# Side-chain changes in a nanobody against a Dyadobacter Hpt domain-containing protein

Target sequence: MDLTFLRNLMNGDERLVSNFVRIFREQAPKQIEEIQEALANEDWENFSNLVHSLKTQFAYLGLTDLSEQMKIMEFEVDNGDKNLLKPLLEHFHKEFRILSEKELQ

Starting nanobody, numbered sequentially along the chain: QVQLVETGGGLVQPGGSLRLSCTASGFTIGDYFMNWVRQAPGKGLEWLSLIVGVVNLTSYADSVKGRFTISRDNAKNTLYLQMNSLQPDDTAVYFCARRDYDLDDSSGPVSYHWGQGTQVTVSS

Predicted complex (target, then binder):
């Protein structure tokens, strides 16, 4: 996690940065479960909204690779091949598990 | 074109309430840090409130905490400021502002894109 960008956006307000990270730790795992449910239910609108939200959250936290994976899934659900979403989400889960064990204690 | 248009200002008595609206076009408000800022007559800019849409995180200046509430409606691409218990020193031009940044260049400049403002006057 690299908080430099987020801290700049928040004008150095460390309380606001800490609150963002706390909310992200609480919210992101739930949103990822909702993405899996949206895939299973073929709820493409909700899938798109959730990946878009996580793309931005990961970008604010300097998690560039995870943000890029959300961006790819957003493209595929909106304009591309929905058959790619399952393998893309499986790859994402592997990397997010590593992050979760290191950063979301 | 990025545009922010504030509405809902006007004349109100002390203790009264107003809701300001800021309608955005050319971008999605949920993707940005959105702010309310005011300028009282003869004074500098005073930051009031912030919403970080992706996590529903809000923040308020001490001068308005408990009286003002920032919110948004993504379907209408509109930011709101609910103002309660208004006092004469709340008289100002109120602006909404987007925090401008590039997600691909975190070392780049950060600034604001401003609306035109809406006048709020609190007077007996």
């Amino acid at each position: 996690m690299d908080l430099t960008f987020l801290r700049n956006l928040m004008n150095g307000d460390e309380r606001l940065v800490s609150n963002f990270v706390r909310i992200f730790r609480e919210q992101a795992p739930k949103q990822i479960e909702e993405i899996q449910e949206a895939l299973a239910n073929e709820d493409w609108e909700n899938f798109s909204n959730l990946v878009h939200s996580l793309k931005t959250q990961f970008a604010y936290l300097g998690l560039t690779d995870l943000s890029e994976q959300m961006k790819i899934m957003e493209f595929e659900v909106d304009n591309g091949d929905k058959n790619l979403l399952k393998p893309l989400l499986e790859h994402f889960h592997k990397e997010f598990r590593i992050l979760s064990e290191k950063e979301l204690q | 074109q990025v545009q922010l248009v504030e509405t809902g200002g006007g004349l109100v008595q002390p203790g009264g309430s107003l809701r300001l609206s800021c309608t955005a076009s050319g971008f999605t408000i949920g993707d940005y840090f959105m702010n309310w800022v005011r300028q009282a007559p003869g004074k500098g800019l005073e930051w009031l409130s912030l919403i970080v849409g992706v996590v529903n995180l809000t923040s308020y200046a001490d001068s308005v905490k408990g009286r003002f509430t920032i919110s948004r409606d993504n379907a209408k691409n509109t930011l709101y400021l609910q103002m309660n218990s208004l006092q004469p020193d709340d008289t100002a031009v109120y602006f909404c502002a987007r925090r401008d940044y590039d997600l691909d260049d975190s070392s780049g400049p950060v600034s604001y894109h401003w609306g035109q403002g809406t006048q709020v006057t609190v007077s007996s």

All structures and binding effects described here come from computation, not measurement.

## The surface around target L9

What happens with F33->W in the nanobody's CDR1, where phenylalanine rests against target L9, M10 and Y60? The design ranks lower than the start. It has no reliably predicted pose, so the new contacts are unknown, though tryptophan may be too large here.

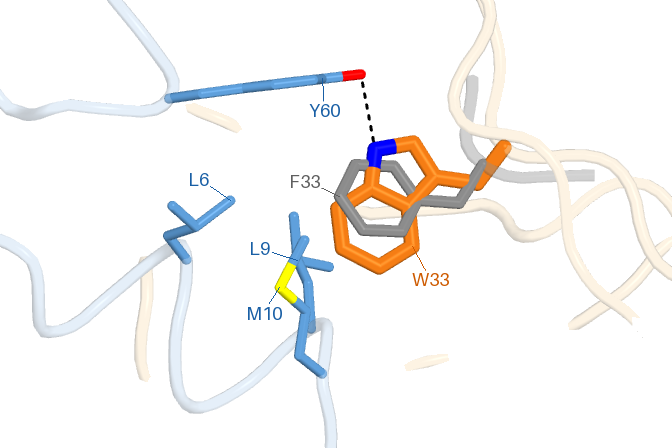
F33->W, with the old side chain gray, the new one orange, and target L6, L9, M10 and Y60 blue. These views use one predicted model apiece and draw its polar contacts as dashes; the text counts only contacts that most of the models share.

How does R99->M fare in CDR3, where arginine hydrogen-bonds to target N11 and the backbone of N8 and L9? Predicted affinity increases greatly, and the change is kept. Methionine gives up those bonds and lies against L9, suggesting that this spot suits a nonpolar side chain better than a charge that is costly to bury.

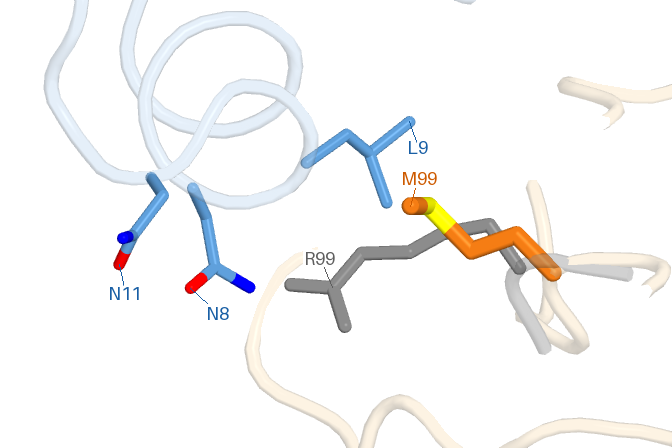
R99->M beside target N8, L9 and N11.

## The CDR2 and CDR3 contacts

What does L57->P do to a CDR2 position that touches target L16, N19, F20 and I23? Computed binding goes down sharply from the best design so far. The complex cannot be placed with confidence; proline probably sacrifices leucine's reach and may also distort the backbone.

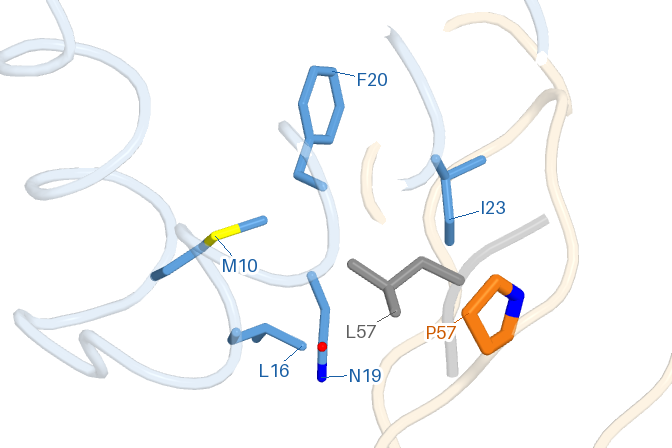
L57->P laid onto the earlier design's pose, with target M10, L16, N19, F20 and I23.

Does S106->T matter, where the CDR3 serine touches target F5? The modelled interface improves, and T106 joins M99 in the best design so far. Threonine still meets F5, while nanobody D104 gains a salt bridge to target K71. The branched side chain may steady the loop in a position that allows this pairing.

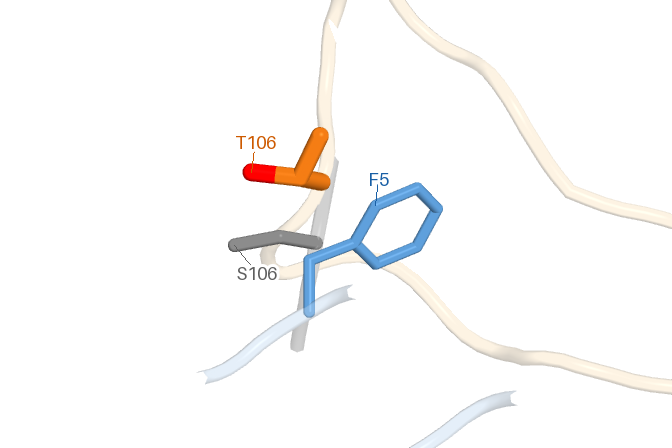
S106->T next to target F5.

What comes of V110->I, which lengthens a CDR3 side chain lying against target L9? Predicted affinity is essentially unchanged, so valine stays. Isoleucine reaches target N8 as well, but the added contact apparently brings little net benefit.

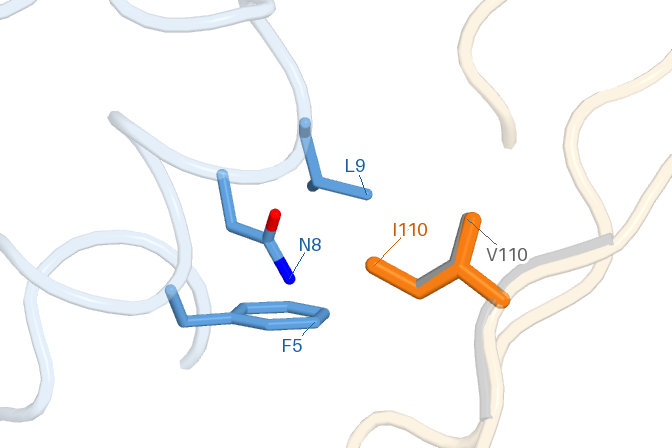
V110->I with target F5, N8 and L9.

How does CDR2 respond to V54->H? The valine contacts target S53, T56, Q57 and Y60 and has a backbone hydrogen bond to Q27. The predicted effect is negative. Histidine adds a hydrogen bond to S53 but loses Y60, so the polar bond seems not to repay the lost nonpolar contact.

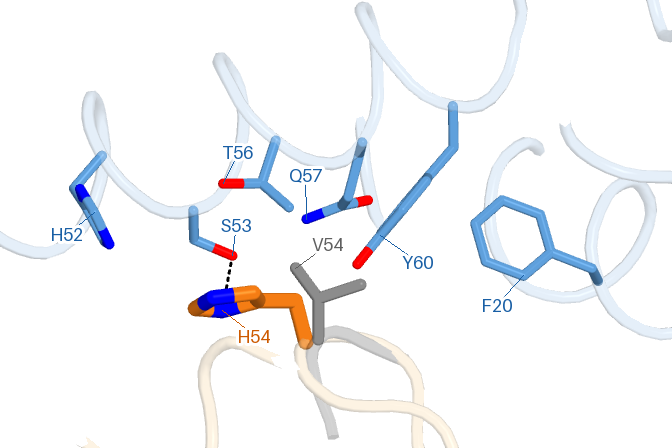
V54->H among target residues including S53, T56, Q57 and Y60.

## The aromatic residues facing target Y60

What follows from F33->M, which puts a flexible chain where the ring meets target L9, M10 and Y60? Computed binding goes down. Methionine keeps L9 and Y60 but misses M10, and nanobody D31 loses its backbone hydrogen bond to target Y60. The flat ring probably fills this space more completely.

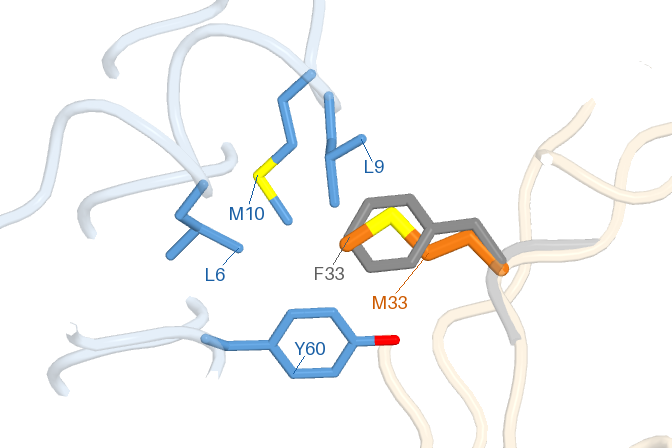
F33->M near target L6, L9, M10 and Y60.

Where does Y101->W rank, given that this CDR3 tyrosine touches target F5, L9 and Y60 and hydrogen-bonds to Y60? It ranks far lower than the best design so far. Tryptophan has the same neighbours but lacks the hydrogen bond, and nanobody L103 leaves target T56. The larger ring may displace the loop.

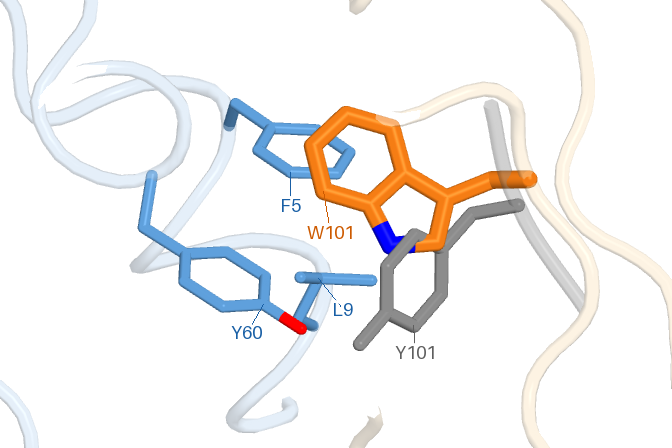
Y101->W with target F5, L9 and Y60.

And F33->I, with a branched side chain replacing the ring against target L9, M10 and Y60? The modelled interface deteriorates. Isoleucine retains only L9, and although nanobody V52 picks up target M10, nanobody D31 again loses its backbone bond to Y60. Hydrophobicity without phenylalanine's shape appears insufficient.

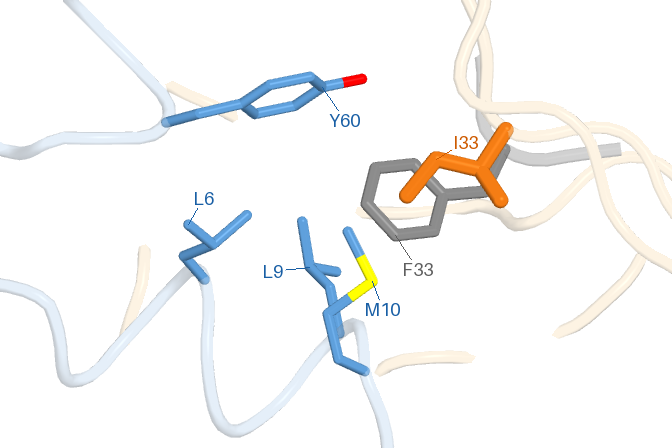
F33->I beside target L6, L9, M10 and Y60.

## The patches at target L16 and F5

What is the effect of S59->V, at a CDR2 serine adjoining target L16? Predicted affinity decreases steeply. Valine also touches L16, but nanobody L57 no longer does, which suggests that extra bulk here interferes with a neighbour's packing.

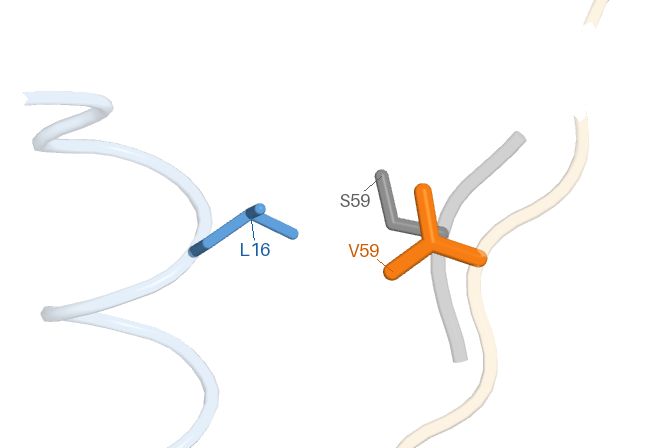
S59->V next to target L16.

How does T106->W compare with the threonine that sits against target F5? This design ranks lower. Tryptophan extends to target D2 and G62 as well as F5, yet nanobody L103 loses target T56, and the salt bridge from nanobody D104 to target K71 disappears. Accommodating the ring probably shifts CDR3.

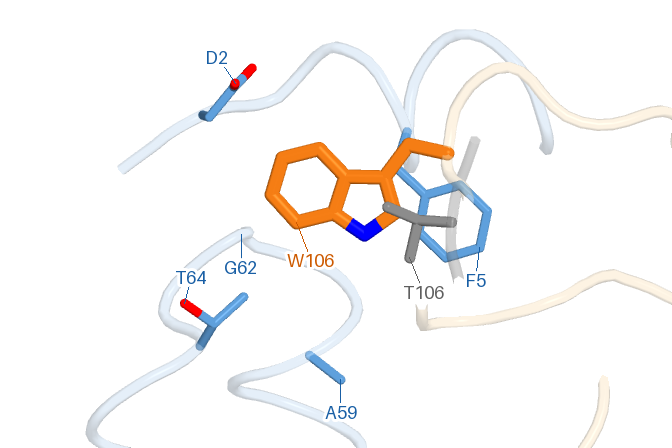
T106->W with target D2, F5, A59, G62 and T64.

What if L57->S puts a small polar group where leucine spans target L16, N19, F20 and I23? The predicted effect is strongly negative. Serine makes only a hydrogen bond to N19. Nanobody V54 gains contact with target F20, but neither addition seems to replace leucine's cover of this largely hydrophobic helix face.

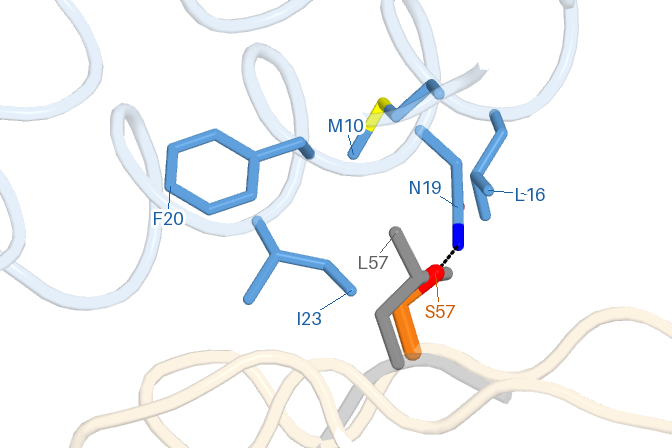
L57->S facing target M10, L16, N19, F20 and I23.

How does Y101->M turn out, replacing the tyrosine that rests on target F5, L9 and Y60 and hydrogen-bonds to Y60? Computed binding goes down a long way. Methionine reaches F5 and Y60 but loses L9 and the hydrogen bond, so both the ring and its hydroxyl may contribute.

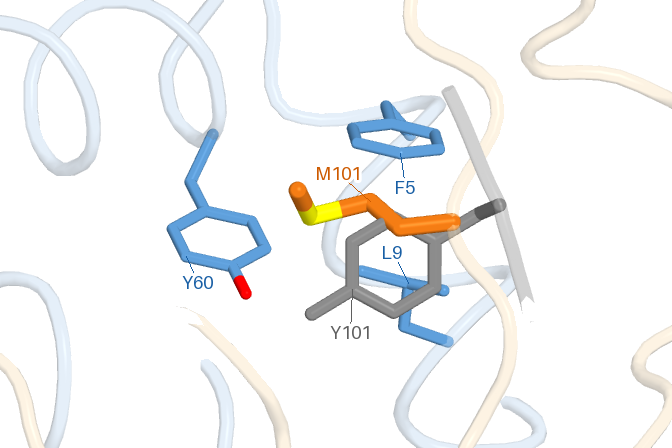
Y101->M near target F5, L9 and Y60.

What does S59->F bring to the serine's place beside target L16? The modelled interface deteriorates severely. Phenylalanine still meets L16, and nanobody V54 gains target F20. These contacts do not explain the drop, though the position may need a small, polar residue.

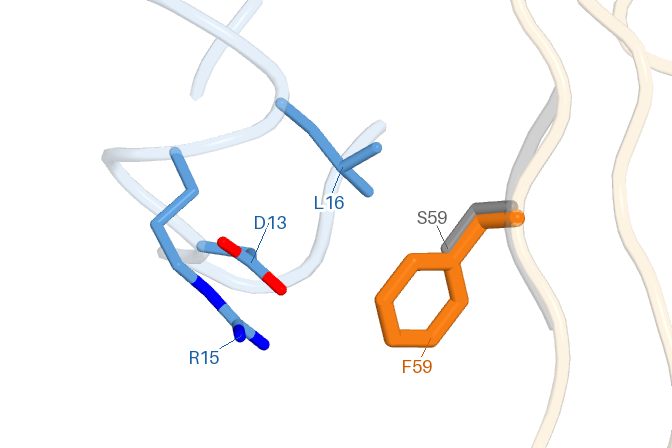
S59->F with target D13, R15 and L16.

What happens when V110->F sets a ring where valine touches target L9? Predicted affinity decreases. Phenylalanine contacts target F5, N8 and L9, but nanobody D104 loses its salt bridge to target K71. The wider local contact may come at the expense of the loop's fit elsewhere.

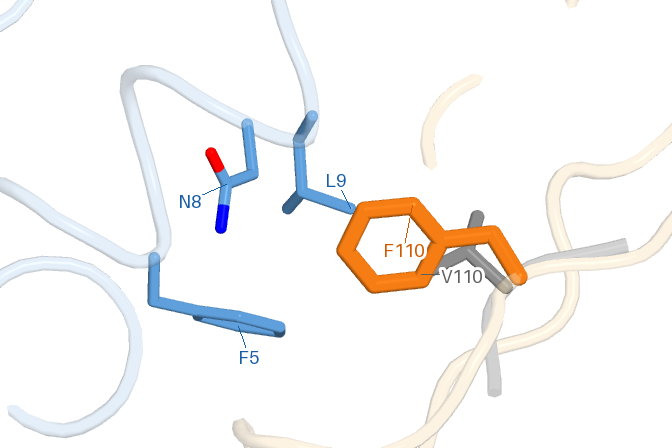
V110->F beside target F5, N8 and L9.

How does L57->W fare, enlarging the side chain that lies across target L16, N19, F20 and I23? The design ranks far lower. The prediction gives no dependable pose from which to read contacts; tryptophan is plausibly too bulky to sit against this helix.

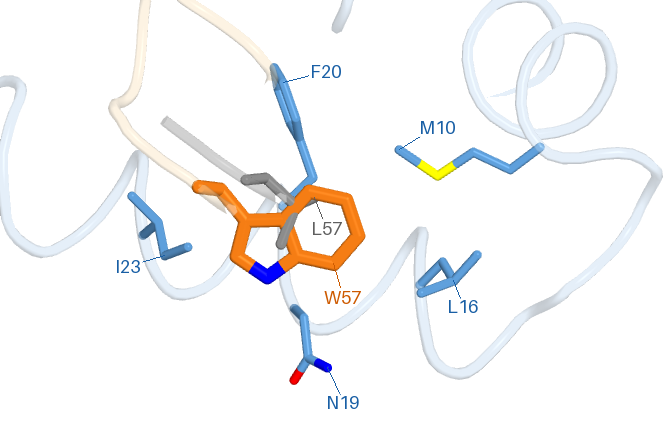
L57->W with target M10, L16, N19, F20 and I23.

## The CDR1 rim and the hydrophobic centre

Does G30->D make a difference, at a CDR1 glycine with no persistent target contact? The predicted effect is positive, and D30 is carried forward with M99 and T106. Aspartate has no lasting contact either, and nanobody L57 loses target N19. The contacts leave the gain unexplained, though loop shape or overall charge could be involved.

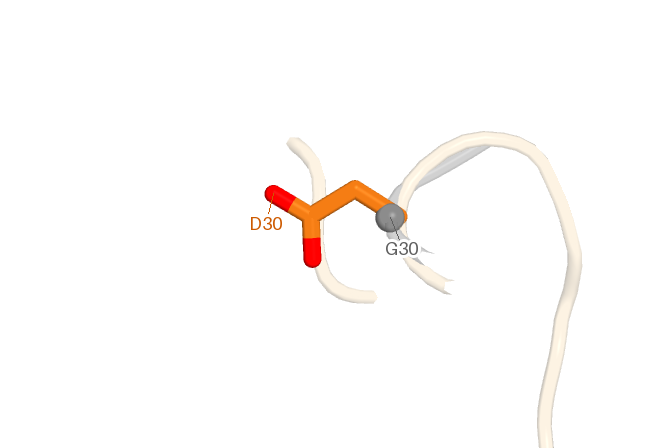
G30->D, with no target residue near enough to be drawn.

What about L57->F, now that leucine touches target L16, F20 and I23? Compared with the best design so far, computed binding goes down sharply. Phenylalanine adds target M10 and N19, while nanobody V55 loses target I23. The rigid ring probably fits less well than leucine despite touching more of the target.

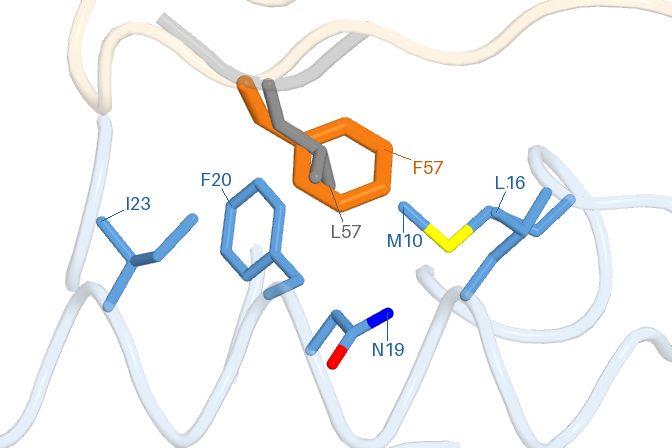
L57->F among target M10, L16, N19, F20 and I23.

What results from Y101->E, which puts a charge where tyrosine meets target F5, L9 and Y60 and hydrogen-bonds to Y60? Predicted affinity decreases greatly. Glutamate preserves those contacts, including the bond, and nanobody L57 regains target N19. However, nanobody L103 and D104 part from target T56 and K71, respectively. A carboxylate is probably a poor substitute for a ring among such nonpolar neighbours.

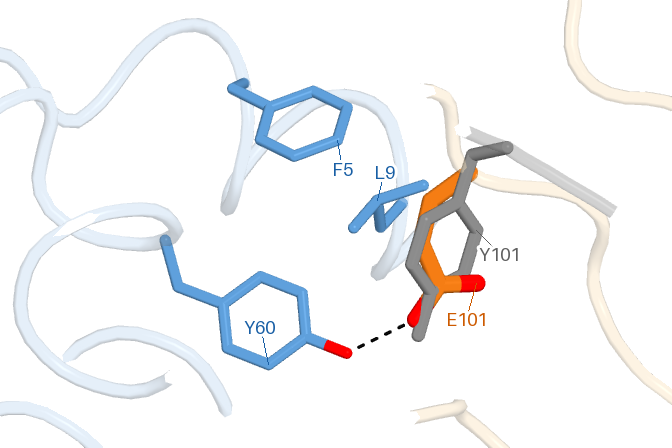
Y101->E with target F5, L9 and Y60.

## The whole interface

The best design overall carries G30->D, R99->M and S106->T. It ranks far higher than the start, and its interface is predicted with confidence.

Final nanobody: QVQLVETGGGLVQPGGSLRLSCTASGFTIDDYFMNWVRQAPGKGLEWLSLIVGVVNLTSYADSVKGRFTISRDNAKNTLYLQMNSLQPDDTAVYFCARMDYDLDDTSGPVSYHWGQGTQVTVSS

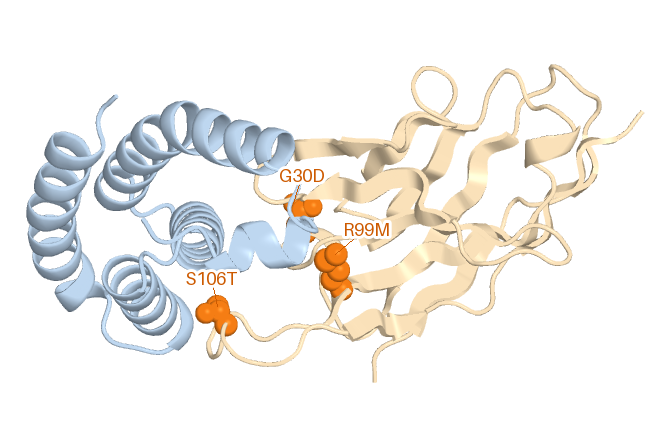
The final complex, with the target pale blue, the nanobody pale orange and the side chains that differ from the start as orange spheres.

The predictions favor closely fitted, mostly nonpolar side chains against this target's helices. Around target F5, L9, M10 and Y60, they favor phenylalanine at nanobody position 33, methionine over arginine at 99, and tyrosine at 101, which supplies both a ring and a hydrogen bond. Against target L16, F20 and I23, leucine at nanobody position 57 is strongly preferred to every alternative tried.

In the surrounding nanobody positions, the predictions favor valine at 54, a small serine at 59, valine or isoleucine at 110, and aspartate over glycine at 30. Threonine is preferred at 106, where it accompanies the salt bridge from nanobody D104 to target K71. They argue against larger rings at 33 and 101, aromatic bulk at 57, 59, 106 and 110, proline or serine at 57, and removing the ring at 33 or 101. Added contacts or hydrogen bonds tend not to raise predicted affinity when existing packing is lost to make them.